An arginine on one helix of citrate lyase holo-[acyl-carrier protein] synthase, from Clostridia, sits beside a row of leucines, offering a binder hydrogen bonds right next to a greasy patch. Our starting design for this site is a 63-residue minibinder with four helices. Nothing here was measured: the structures and the effects on binding all come from a computer model.

Target sequence: MNMIREISLQELLRARELRAARQKELINKYQACLISFMVNTPGKFKLTVLSKKIHDEGSKVLRETFEKEYIFPIYQEVHKKATGIESFILVNMDEIKLKKILVEIEDNHLLGRLFDFDVINKEYQNISRQTIKKRGRRCLLCKDQAAVCVRSQKHSYEELLEKINTISKEYFNMMSG

Starting binder: MTREEAFRLFDRFLDRIARERGLSDPYSGFRRFTLANLRELIRENGLSEAVVSELFFEYARFI

That arginine is the target's R16, and it hydrogen-bonds to the backbone of binder residues F30, R31 and F33. Binder helices 3 and 4 cover the target's L9, L12 and L13, while helix 1 forms salt bridges with its R151. Mutations are always in the binder, and each variant is compared with the template, the best design up to that point.

What does P26A+L35I+Y59A do to the starting design? It is predicted to diminish binding sharply. Binder A26 gives up the proline's contact with target R151, and A59 hardly reaches V150, where the tyrosine rested. I35 keeps the target's L13 but trades Q10 for R14. Shrinking side chains probably leaves nonpolar surface uncovered, though the mutations can't be judged separately.

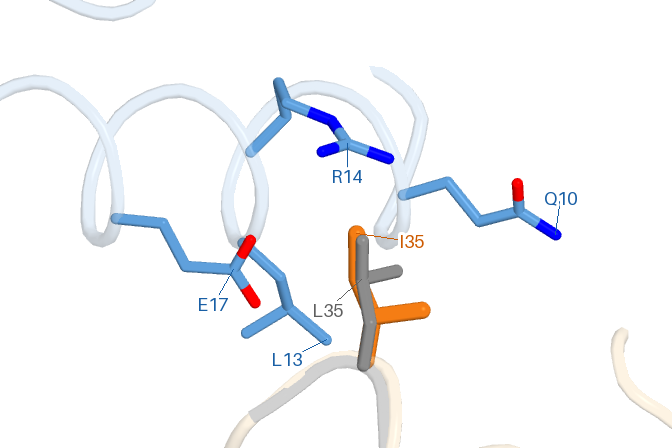
L35I near target Q10, L13, R14 and E17, with the old side chain in gray, the new one in orange and target residues in blue. The close-ups each come from a single predicted structure, whose polar contacts are dashed; the text counts only contacts that most of the models share.

How does A60E+I63Q fare? This variant is predicted to boost binding. Both binder positions used to only brush the target. Now E60 forms a salt bridge with target K46 and a hydrogen bond to the backbone of G43, while Q63 makes a backbone hydrogen bond to R113. An acid plausibly suits this lysine-bearing loop, and the pair becomes part of the template.

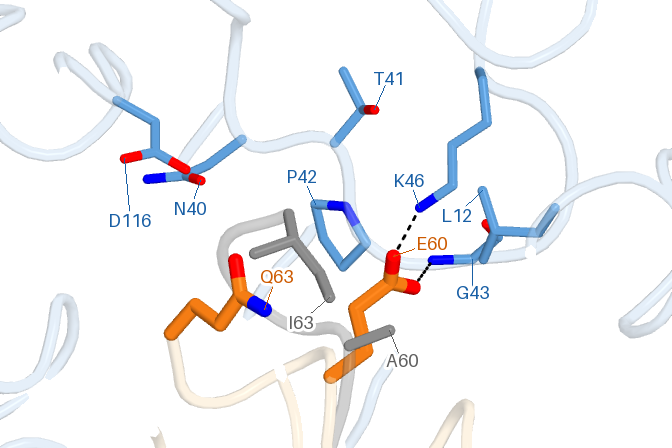
A60E and I63Q near target N40, P42, G43 and K46, with the old binder overlaid on the new pose.

What about Y27E+E54N? Predicted binding is essentially unchanged. Binder residue 27 leaves the target's A146 and V150 and only skims R137, while N54 gives up a salt bridge to target K44. The lost contacts don't explain the even result, and the template stays.

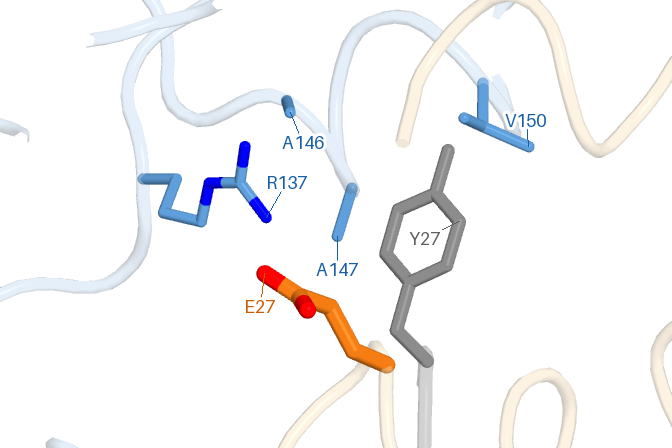
Y27E with target R137, A146, A147 and V150.

Where does P26M+S53G+E58D lead? To a large drop in predicted binding. Binder M26 touches target R151 as well as A147, but G53 nearly loses L9, and D58 is as peripheral as the glutamate was. Glycine tends to loosen a helix and methionine lacks proline's rigidity, so the cost may lie partly in the binder's own shape.

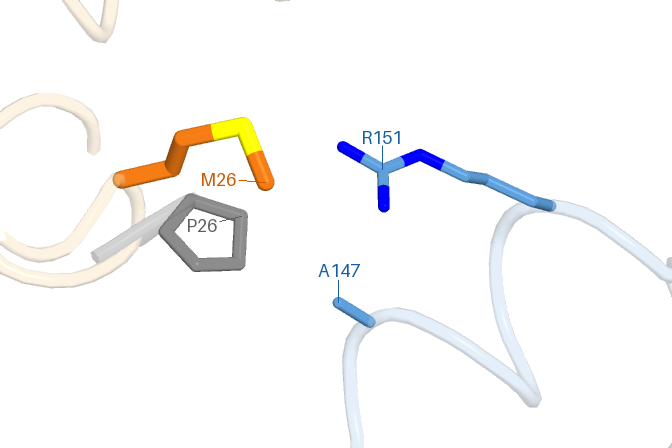
P26M beside target A147 and R151.

What happens with F7W+Y27L+F62Y? The model predicts a boost in binding. Binder Y62 keeps the phenylalanine's contacts with target C149, V150, Q153 and H155, and adds hydrogen bonds to the backbone of K154 and H155, plus a backbone hydrogen bond to R113. Tyrosine seems a natural fit where a nonpolar surface ends in exposed backbone. W7 still lies against the target's V150 and Q153, and L27 covers A146 and A147. All three enter the template and share the credit.

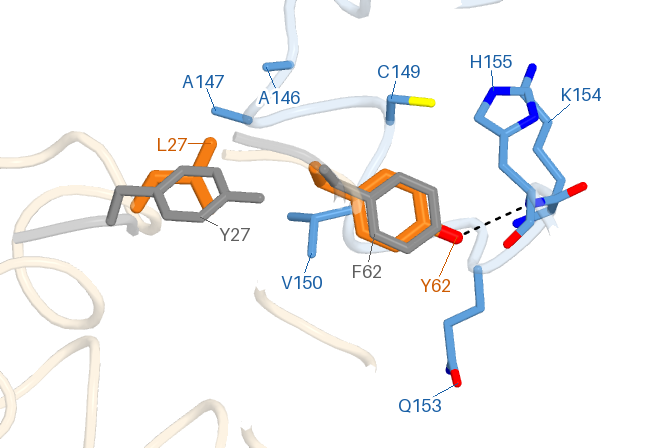
F62Y and Y27L among target A146, A147, C149, V150, Q153, K154 and H155.

How does the template take E58P+R61E? The pair is predicted to diminish binding. Binder R61 had hydrogen-bonded to the backbone of target H155 and lain along S156, Y157 and L160. E61 moves to N40 and T41, close to the like charge of target D116. Binder P58 gains Y157, but a proline may distort helix 4, and E60 loses its bond to G43.

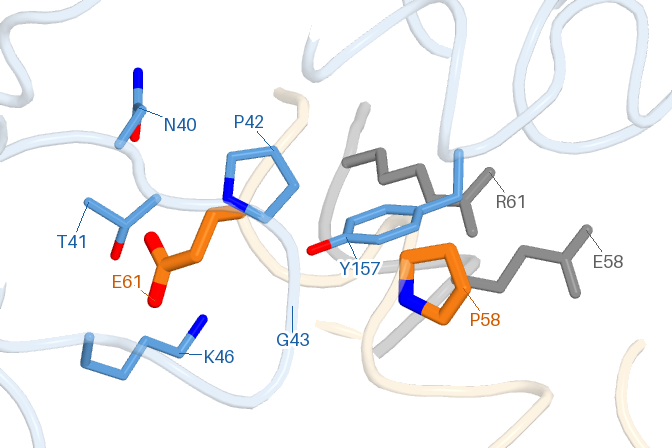
R61E and E58P near target N40, T41, P42 and Y157, with the old binder overlaid on the new pose.

What is the effect of S53N+Q63L? Modelled binding diminishes. Binder N53 touches target L9 just as the serine did, whereas L63 loses the backbone hydrogen bond to R113 and only grazes N40 and R137. A bulky nonpolar residue may sit poorly in these polar surroundings, as the original isoleucine also hints, although asparagine's low helix propensity could contribute.

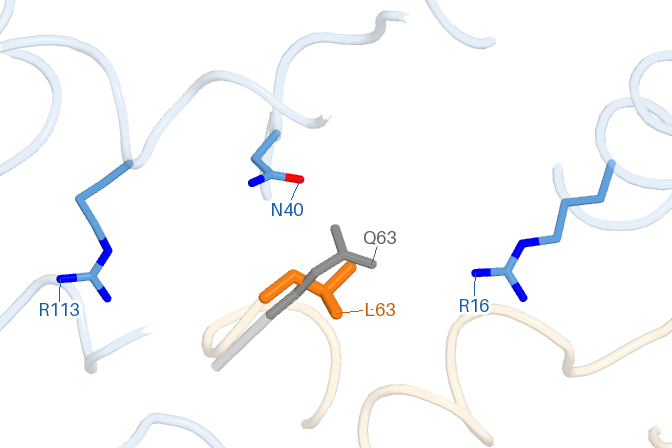
Q63L near target R16, N40 and R113.

And P26W+F33Q? This variant is predicted to diminish binding greatly. Binder W26 spreads over target A147, V150 and R151, but W7 comes off V150 and L27 off A146, perhaps crowded out. Q33 loses the backbone hydrogen bond to target R16 and most of the contact with L13, a leucine likely better served by an aromatic ring.

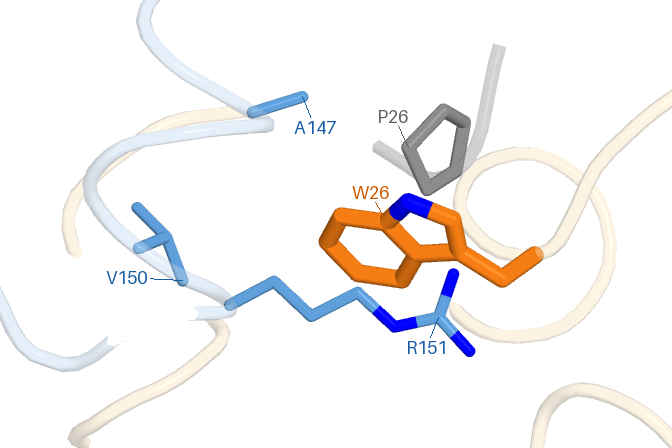
P26W against target A147, V150 and R151.

What comes of E60R+R61G? It is predicted to diminish binding. Binder R60 abandons target G43 and K46, whose positive charge it now shares, and takes over the old R61 spot on S156, Y157 and L160. G61 makes only faint contact with N40 and P42. The lost salt bridge and a more flexible helix end are both plausible causes.

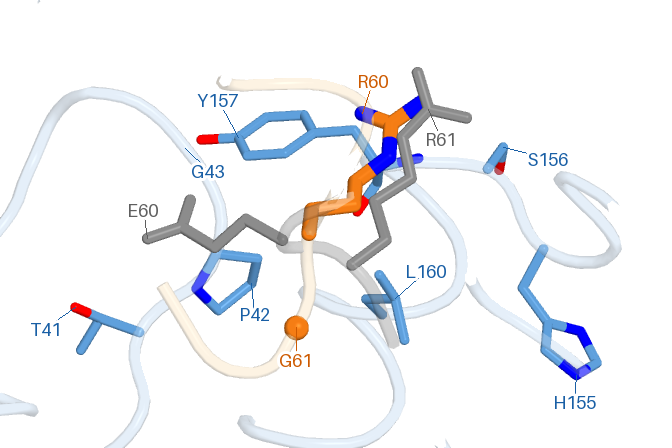
E60R and R61G among target P42, G43, H155, S156, Y157 and L160.

How does W7F+E60L+Y62F compare? Predicted binding falls steeply. Binder L60 can form neither the salt bridge to target K46 nor the side-chain bond to G43. F62 loses the tyrosine's hydrogen bonds and relocates toward N40, P42, L114, L140 and I164, while F7 keeps Q153 but not V150. The polar groups at 60 and 62 may be what holds helix 4 in position.

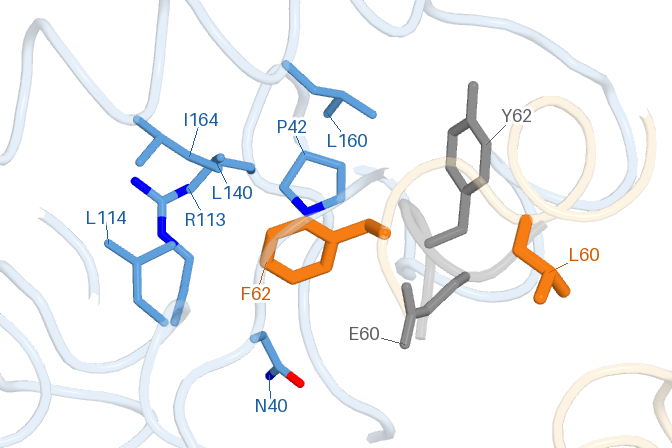
Y62F and E60L near target N40, P42, R113, L114, L140 and I164, with the old binder overlaid on the new pose.

What does F30L+R61A bring? A predicted boost in binding. Binder L30 preserves the backbone hydrogen bond to target R16. A61 gives up the arginine's bond to H155 but nestles against P42, Y157 and L160, and the neighboring Y62 now reaches L160 too. Alanine may offer a compact fit while supporting the helix better than glycine, though L30 could be contributing as well. Both mutations join the template.

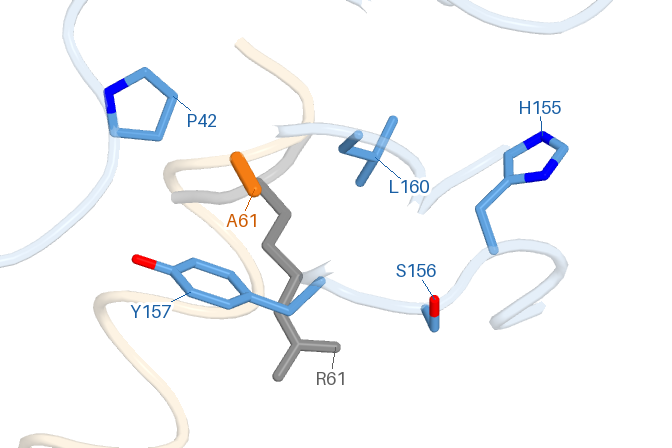
R61A among target P42, H155, S156, Y157 and L160.

What follows from D25E+Y62Q? Binding is predicted to diminish. Binder Q62 retains target V150 and the hydrogen bond to the H155 backbone, but loses C149, L160 and the bond to R113. E25 leaves A147 and drifts toward the target's S128, R129 and Q130. Keeping the H155 bond appears insufficient to offset these losses.

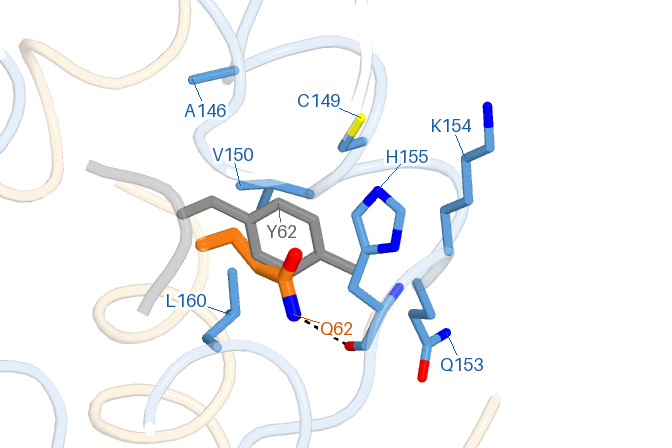
Y62Q near target C149, V150, H155 and L160.

Does the picture change with D15Q+E58L+Y62Q? This combination is also predicted to diminish binding. Binder Q15 cannot keep the salt bridge to target R151, and L58 finds no lasting partner. Q62 holds L160 this time but again loses C149 and R113. The shared Y62Q is a reasonable suspect, though it never appears alone.

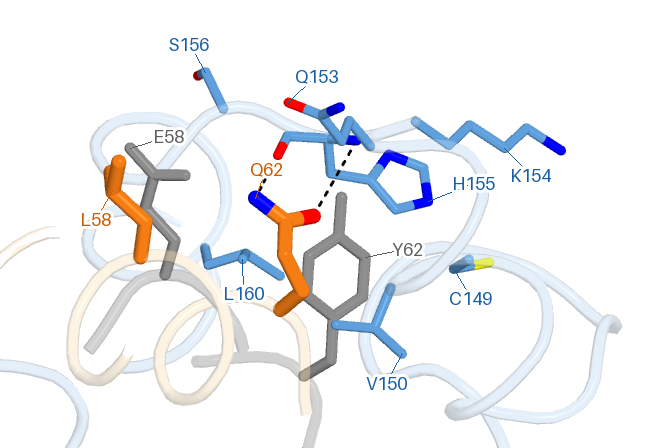
Y62Q and E58L near target C149, V150, Q153, H155 and L160.

Where does D11P+F57Y land? About level with the template in predicted binding, so it is not carried forward. Binder P11 loses the salt bridge to target R151, although D15 still supplies one. Y57 stays on G43 and K44 and exchanges L9 and L12 for a hydrogen bond to the backbone of I7. The gains and losses may simply cancel.

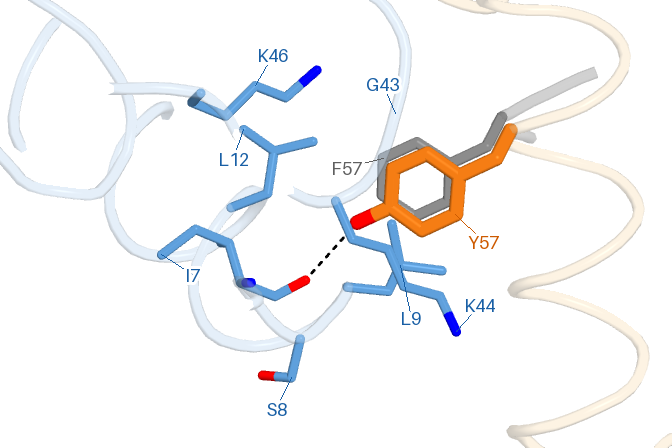
F57Y among target I7, L9, L12, G43 and K44.

What about D25Y+E60V? The model predicts that binding is greatly diminished. Binder V60 loses the salt bridge to target K46 and the hydrogen bond to G43, leaving only glancing contacts. Y25 shifts from A147 to R151, and binder F33 loses its backbone bond to R16. As with arginine and leucine, replacing E60 accompanies a predicted loss, which suggests that the acid matters.

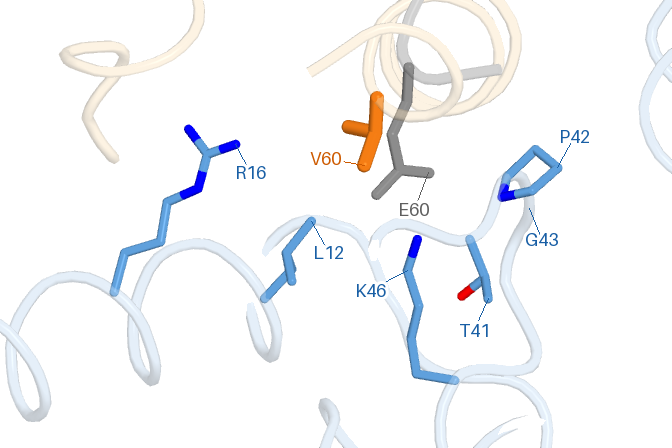
E60V near target L12, T41, P42, G43 and K46.

How does E4D+Q63A turn out? Predicted binding holds steady, and the template is unchanged. Binder D4 only brushes target Q153, and A63 makes the same backbone hydrogen bonds to N40 and R113 as the glutamine. Position 63 therefore seems to work through its main chain, which both residues can present and the bulky nonpolar ones did not.

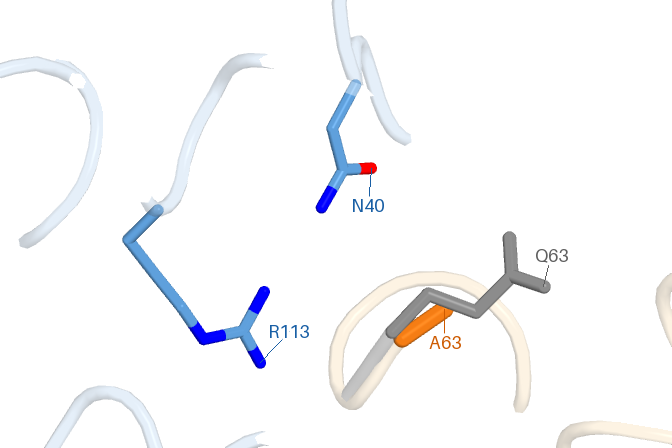
Q63A beside target N40 and R113.

What does D15L+L38M+F57I do? It leaves predicted binding much as it was and is set aside. Binder L15 drops the salt bridge to target R151, while M38 keeps L9 and L13 and adds Q10. I57 stays with G43 and K44, swapping L9 and L12 for Y157. These nonpolar positions seem adaptable, and D11 may cover for the missing acid.

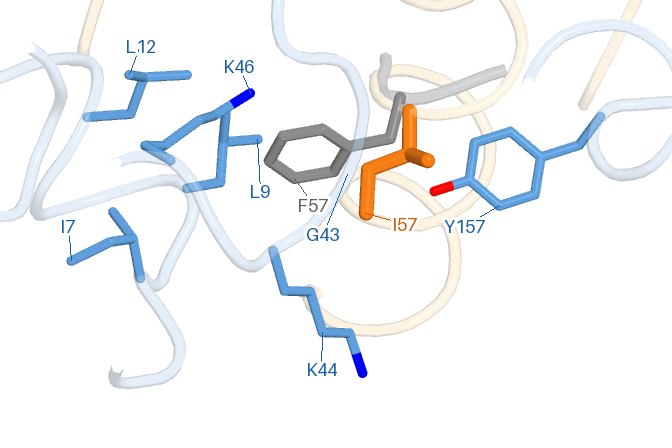
F57I among target L9, L12, G43, K44 and Y157.

What is the result of E58W+Y62R? There is no clear change in predicted binding, so the template stands. Like glutamine, binder R62 keeps target V150 and the H155 backbone bond while losing C149 and R113. This time, however, W58 lies against V150 and Q153, and its large ring may make up for the missing tyrosine.

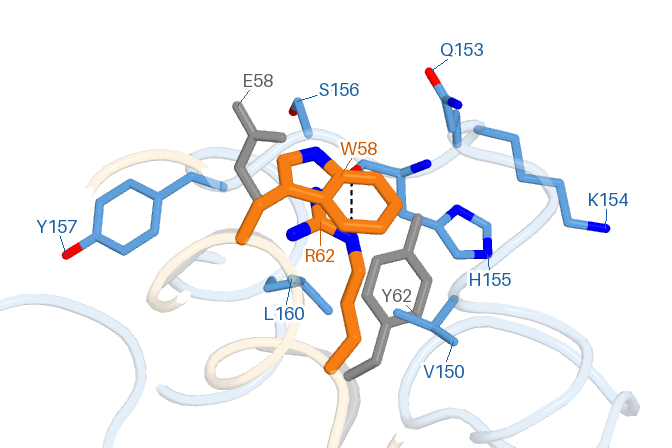
Y62R and E58W near target V150, Q153, H155, Y157 and L160.

The best design overall carries F7W+Y27L+F30L+A60E+R61A+F62Y+I63Q. It is predicted to bind far better than the starting design, and its modelled interface is a confident one.

Final binder: MTREEAWRLFDRFLDRIARERGLSDPLSGLRRFTLANLRELIRENGLSEAVVSELFFEYEAYQ

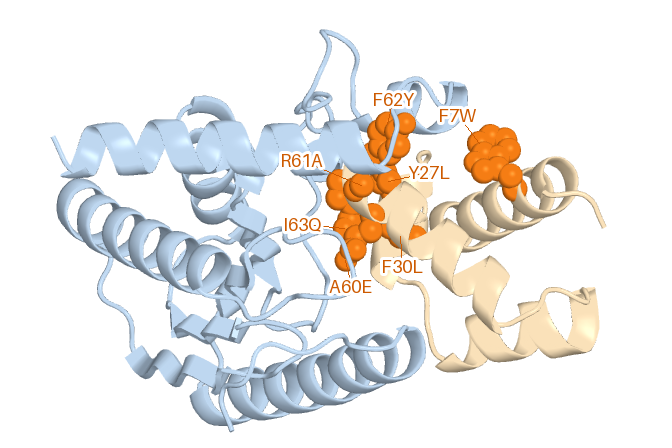
The whole final complex, with the target in pale blue, the binder in pale orange and the side chains that differ from the start as orange spheres.

So what does this target want? The predictions favor a binder whose backbone at 30, 31 and 33 meets target R16, with R31 pairing with D116 and D118. Nonpolar binder residues at 33, 35, 38, 56 and 57 cover the target's L9, L12 and L13. On the other side, binder W7, P26, L27 and Y59 cover the stretch from A146 to Q153, with an acid at 11 or 15 facing R151.

At the end of helix 4, the predictions favor glutamate at 60 for target K46 and G43, alanine at 61 against P42, Y157 and L160, and tyrosine at 62 for V150 and the H155 backbone. Glutamine or alanine at 63 lets the main chain reach N40 and R113.

They argue against basic or nonpolar residues at 60, glutamate or glycine at 61, glutamine at 62, bulky nonpolar residues at 63, and replacing the binder's P26, F33 or S53. Since every variant combines mutations, each of these preferences is an inference from the pattern.